The target is a fucose-specific lectin from Orbiliaceae.

Target sequence: MPYKFACLSSGTNLKFFKADPSNGNLYEQLNFNAQAGFGTGAPGTPIAACGLPNTTGSWNEYHVYYLNTSGVLQERYWTPTGGWTTGTINSLNYVLQASTSLTAAIWTTSSGSLQIRVYGTNTSGNIAEIAWGVSSGWILNRTVG

Starting minibinder sequence: VDKKKLLKNVRSKEFENEHLKMMMEYAKKEGGTMTRKQAKINFDARNDEEKKEAFRLLIKELQ

Predicted structure:
Amino acid sequence: MPYKFACLSSGTNLKFFKADPSNGNLYEQLNFNAQAGFGTGAPGTPIAACGLPNTTGSWNEYHVYYLNTSGVLQERYWTPTGGWTTGTINSLNYVLQASTSLTAAIWTTSSGSLQIRVYGTNTSGNIAEIAWGVSSGWILNRTVG
Amino acid sequence: VDKKKLLKNVRSKEFENEHLKMMMEYAKKEGGTMTRKQAKINFDARNDEEKKEAFRLLIKELQ
Repeated sequence: MPYKFACLSSGTNLKFFKADPSNGNLYEQLNFNAQAGFGTGAPGTPIAACGLPNTTGSWNEYHVYYLNTSGVLQERYWTPTGGWTTGTINSLNYVLQASTSLTAAIWTTSSGSLQIRVYGTNTSGNIAEIAWGVSSGWILNRTVG
Repeated sequence: VDKKKLLKNVRSKEFENEHLKMMMEYAKKEGGTMTRKQAKINFDARNDEEKKEAFRLLIKELQ
């Protein structure tokens, strides 16, 4: 099975994440050949990432999404002050198909409020939108089609 | 209910009950779902200041 992976950029600063298909270990690529583990999902898990760049070519935060062995959507996210942290979504039991594609988007509203959208195929075969907002936290939102 | 009064004590049962109700109401308004258990998980993950900010935003978003 091939590695699954996701990439982000901020100016000339790349973040590359990969999931080892054999054991589900999640790695951040640090430079040419160095990597660091930051979590574990299911073997063969899909992986998606989104991030907010800062103004100096680094990151305010970046978030990585994947599935555990029960198909439940998981998050590990990173900030300069907190490092890698486990997301609250891990406790909300949002189940997706093991074979799903994953994608994610992050932005701030004009008032500075953080928004995230995560998309994956649910167990009914529909594309589910799972949304983060400051006001309510994570919501299992509508289907996309 | 006087929602500004509830902000005086974000650790009260009354604040929590109203906050969870508002979170579920907002989720429905956005076309989604949030059970009370899920709302509680989101609520418990927040510190006092985060709870205050989220509550103020919910007041605005539910107007």

All structures and effects on binding described here are computed predictions, not measurements.

The first mutant carries E30→Y, in the binder's second helix. Against the target, it makes for a worse predicted binder. The original glutamate only grazes target N141, and with tyrosine the complex has no reliable pose, so there are no new contacts to explain the drop. The starting design remains the running best.

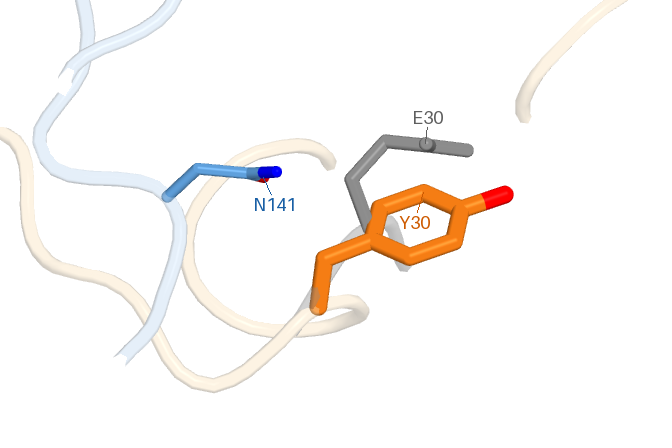
E30→Y beside target N141, with the old side chain in gray, the new one in orange and target residues in blue. In every panel, a dashed line is a polar contact in that particular model; only those that persist from model to model count as bonds in the text.

Next is L57→F, in the fourth helix, and the modelled grip of this variant on the target loosens. Leucine rests against V134 and S135 in a target loop, whereas the phenylalanine mutant cannot be placed with confidence. A rigid aromatic ring may fit this spot less well than leucine does, and the mutation is dropped.

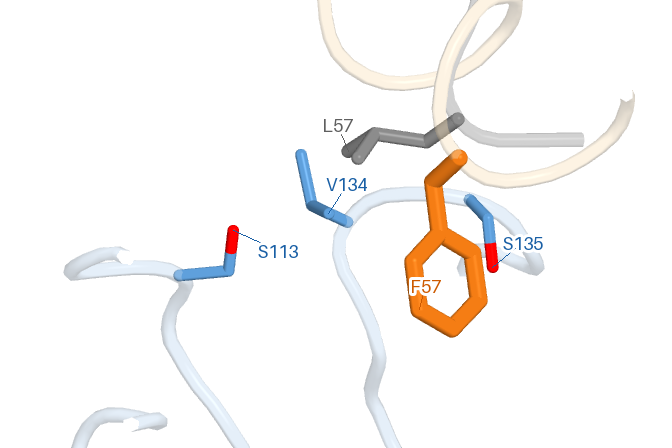
L57→F with target S113, V134 and S135.

With N42→Q, in the third helix, the binder is expected to bind much more tightly. Asparagine packs on target G137 and hydrogen-bonds to the backbone of target W138. Glutamine keeps both interactions and also packs against the target's L92 and W138. Its extra methylene probably lets the same amide chemistry serve the backbone while covering more hydrophobic surface. The gain comes even though binder M34 loses contact with target I139, and binder A45 with target T88. This mutant becomes the running best.

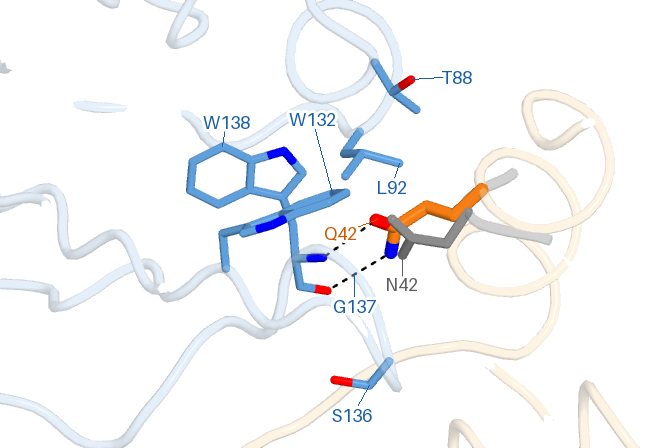
N42→Q among target T88, L92, W132, S136, G137 and W138.

For R46→H, in the loop after the third helix, predicted binding to the target is far lower than for the running best. Arginine hydrogen-bonds to the backbone of target V134 and S135, while histidine leaves the binding pose uncertain. Arginine is long and can donate to neighbouring backbone carbonyls at once, an arrangement the shorter histidine probably cannot reproduce. R46 stays.

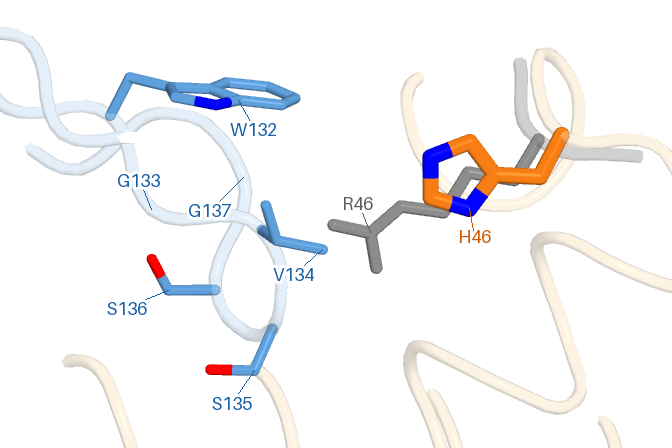
R46→H beside the target stretch from W132 to G137.

Q38→Y, in the third helix, makes for a much worse binder in the prediction. In the running best, Q38 both packs on target L92 and hydrogen-bonds to its backbone. Tyrosine keeps the packing but not the bond. Elsewhere, binder M34 comes away from target S136, and binder R46 loses its bond to the backbone of target S135. The ring seems a poor substitute for a flexible amide, so Q38 is kept.

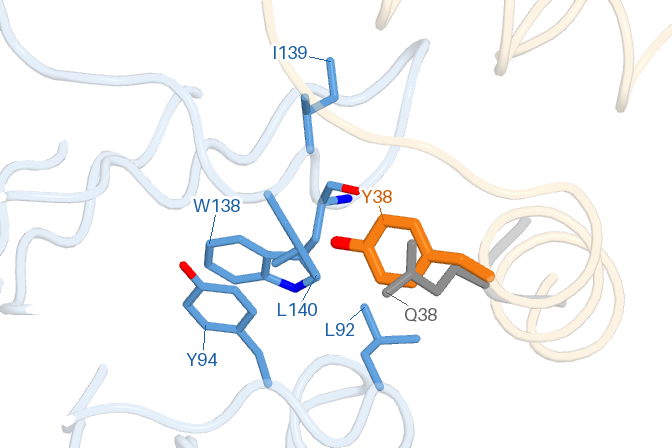
Q38→Y with target L92, Y94, W138, I139 and L140.

The computed grip of the L57→E variant neither tightens nor loosens appreciably. Glutamate still touches target S135 but gives up leucine's packing on target V134. The backbone of binder M23 gains a hydrogen bond to target S136, while binder Y26 loses contact with that serine, and binder R46 and A54 lose their contacts with target S135. These rearrangements may roughly offset one another, and the running best is unchanged.

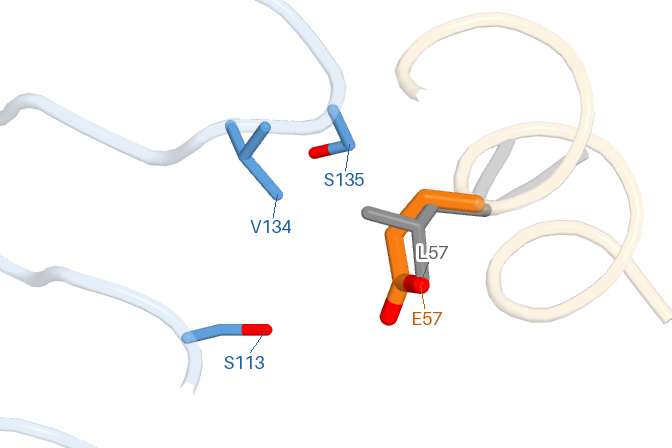
L57→E with target S113, V134 and S135.

With E30→M, the binder is expected to bind about as tightly as before. In the running best, E30 hydrogen-bonds to target R142 through its own backbone. The methionine mutant lacks that bond and merely brushes target N141. The even outcome suggests that glutamate contributes little here and that a flexible hydrophobic chain adds little in its place. The mutation is not carried forward.

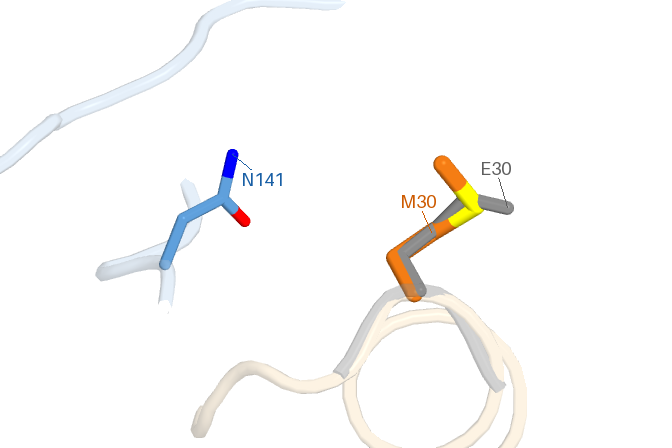
E30→M near target N141.

For E30→Y, now made on the design that carries Q42, predicted binding is higher. The backbone bond that E30 makes to target R142 survives. Tyrosine adds hydrogen bonds to target R117, E129 and R142, and packs on target A131, I139 and R142. Nearby, binder T33 gains a bond to the backbone of target L140, and binder M34 regains its packing on target I139.

Tyrosine plausibly suits this patch of strands because its ring can lie on nonpolar atoms while its hydroxyl engages charged side chains, a combination that neither glutamate nor methionine offers. The same mutation lowered predicted binding in the starting design, so its benefit depends on Q42, perhaps through the way that residue seats the binder. The N42→Q/E30→Y mutant becomes the running best.

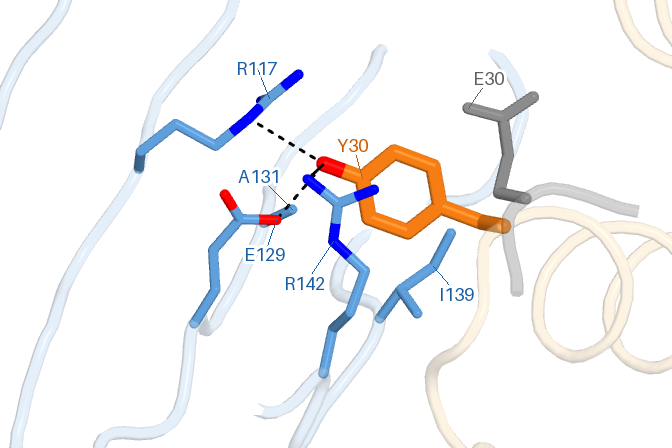
E30→Y among target R117, E129, A131, I139 and R142.

Against the target, Q38→I makes for a far weaker predicted binder. Glutamine's packing and hydrogen bond at target L92 give way to a complex with no dependable pose. Isoleucine is hydrophobic enough to suit a leucine neighbour, but its side chain cannot bond to the target backbone, which may be what this position needs. The mutation is set aside.

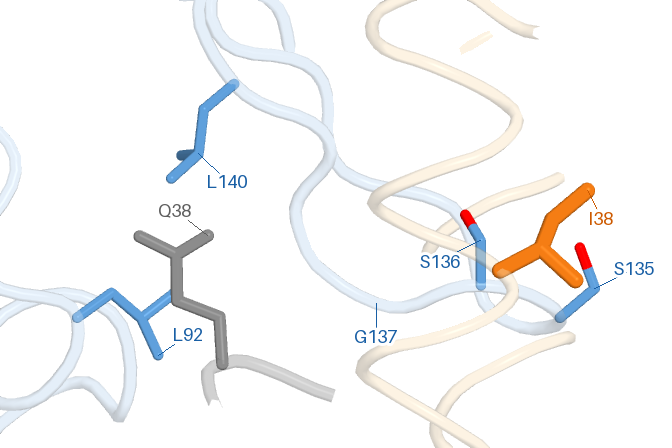
Q38→I, laid onto the earlier design's pose, with target L92, S135, S136, G137 and L140.

With G32→W, in the loop after the second helix, the modelled grip loosens sharply. Glycine only skims target residues I139 to R142. Tryptophan packs on target E129, A131, I139, L140 and R142, and hydrogen-bonds to the backbone of E129. However, binder Y30 loses its bonds to target R117 and E129 and its packing on target A131. The two rings appear to compete for one patch, so a mutation that adds contacts of its own can still cost more than it brings. G32 stays.

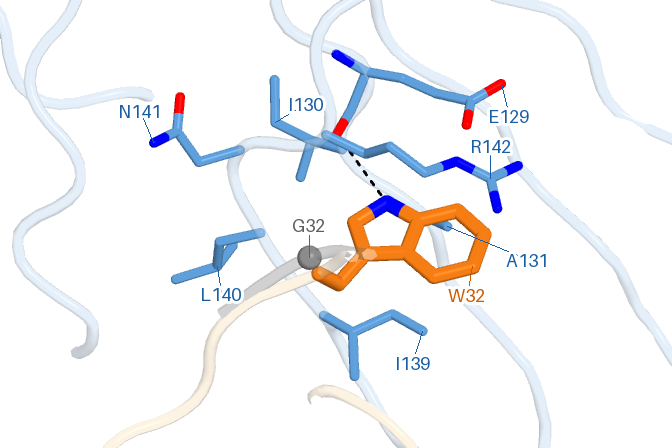
G32→W with target E129, I130, A131, I139, L140, N141 and R142.

The L57→P mutant is expected to bind much less tightly. Proline retains leucine's contact with target S135 but not with V134, and the binder shifts on the target. Binder Y30 again loses its hold on target R117, E129 and A131. Proline lacks the backbone NH that a helix relies on, so a distorted fourth helix could explain why the effect spreads so far. It is not kept.

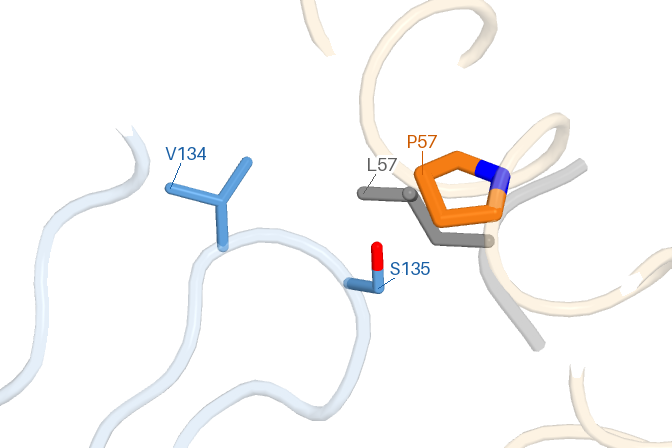
L57→P with target V134 and S135.

For Q38→R, computed binding to the target is far lower. Where glutamine holds target L92 by packing and by a bond to its backbone, arginine yields no trustworthy pose. Arginine can donate hydrogen bonds, so that ability alone seems insufficient here, and glutamine's size or neutrality probably matters too. The running best stands.

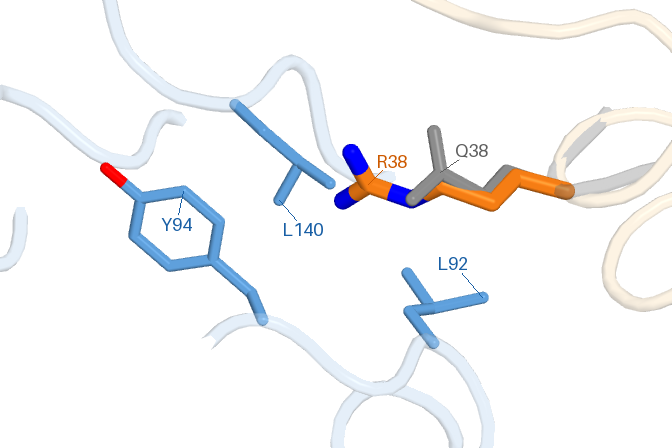
Q38→R, laid onto the earlier design's pose, with target L92, Y94 and L140.

Q38→L is predicted to make a much poorer binder. Leucine is close to glutamine in size but has no amide to bond with the backbone of target L92, and the mutant's placement is uncertain. As with isoleucine, a purely hydrophobic side chain appears inadequate, and Q38 remains.

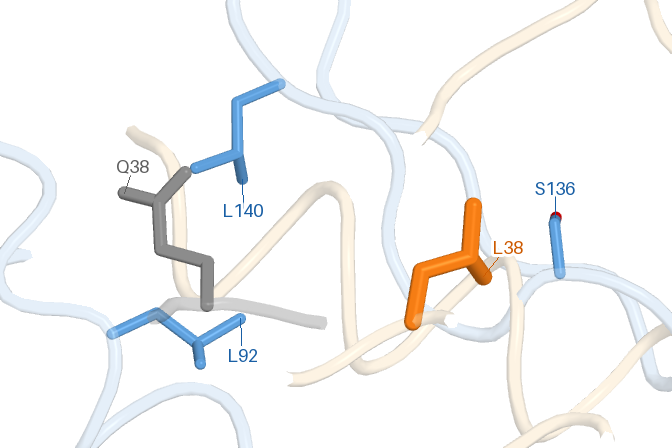
Q38→L, laid onto the earlier design's pose, with target L92, S136 and L140.

The predicted grip of the Q38→F variant slackens greatly. No convincing pose emerges to compare with glutamine's contacts at target L92. Phenylalanine adds bulk and removes the amide, and its result agrees with that of tyrosine in suggesting that a ring does not suit this position. It too is discarded.

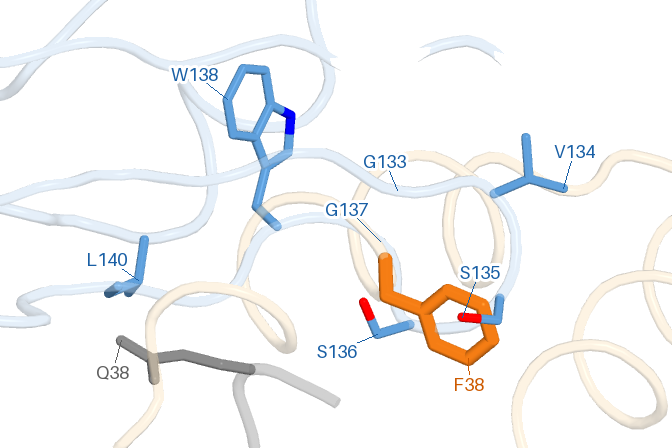
Q38→F, laid onto the earlier design's pose, with target G133 to W138 and L140.

With L57→E, this time on the design that carries Y30, the binder is expected to bind far less tightly. As before, glutamate keeps the contact with target S135 and loses leucine's packing on target V134. Now binder Y30 also loses its bonds to target R117 and E129 and its packing on A131. A mutation that was neutral earlier thus becomes costly, perhaps because leucine helps hold the binder in the orientation that the tyrosine requires. L57 is retained.

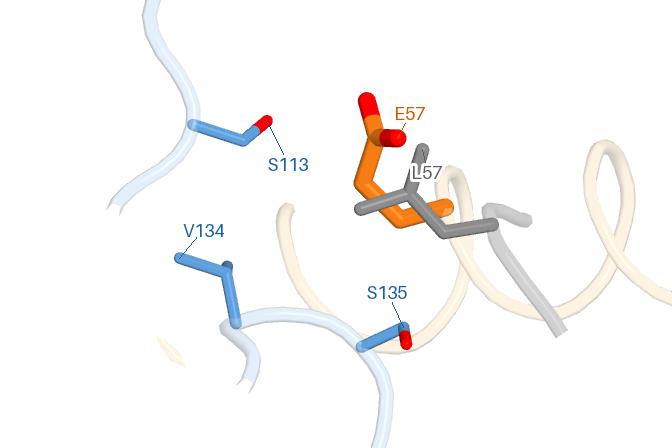
L57→E in the Y30 design, with target S113, V134 and S135.

For G31→S, just after the second helix, modelled binding is much lower. Glycine and serine alike make only glancing contact with target N141 and R142, so the local contacts do not explain the change. Binder Y30, however, once more loses its contacts with target R117, E129 and A131. Glycine can adopt backbone angles that are unfavourable for other residues, and the loop may need them to position the neighbouring tyrosine. The mutation is not adopted.

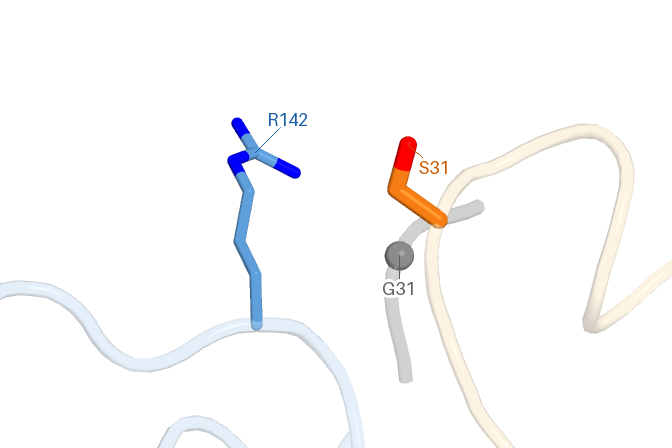
G31→S near target R142.

The best design overall is N42→Q/E30→Y. It has a confidently modelled interface and is predicted to bind far better than the starting design.

Final sequence: VDKKKLLKNVRSKEFENEHLKMMMEYAKKYGGTMTRKQAKIQFDARNDEEKKEAFRLLIKELQ

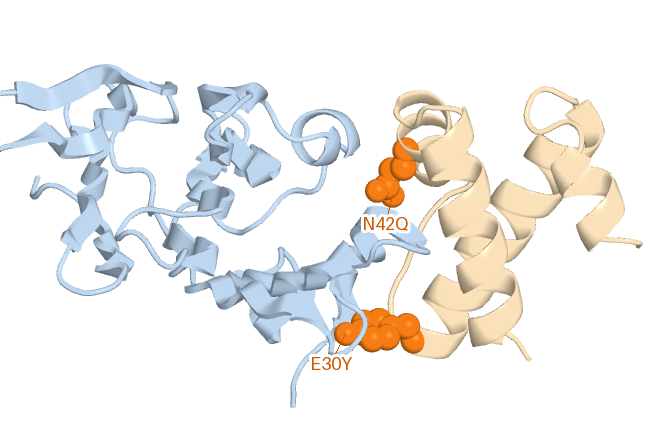
The whole final complex, with the target in pale blue, the binder in pale orange and the side chains that differ from the start as orange spheres.

Against this lectin, the predictions favour polar side chains that reach the target's backbone, supported by close packing. Glutamine is preferred at binder position 42, where it bonds to target W138 and packs on L92, G137 and W138, and at position 38, where it holds target L92. Arginine at 46 engages the backbone of the target's V134 and S135, and leucine at 57 packs on the same loop. Once Q42 is present, tyrosine at 30 adds an anchor on target R117, E129, A131, I139 and R142. Other binder contacts complete the interface but were not tested by mutation: Y26, A27 and M34 on target I139, T33 on L140, I41 on S91 and L92, and E53, A54, L58 and E61 along the V134–S135 loop.

The predictions argue against aliphatic, aromatic or arginine replacements at 38, histidine at 46, and phenylalanine, proline or, alongside Y30, glutamate at 57. They also favour keeping the glycines at 31 and 32, since the replacement tried at each costs Y30 much of its hold on the target.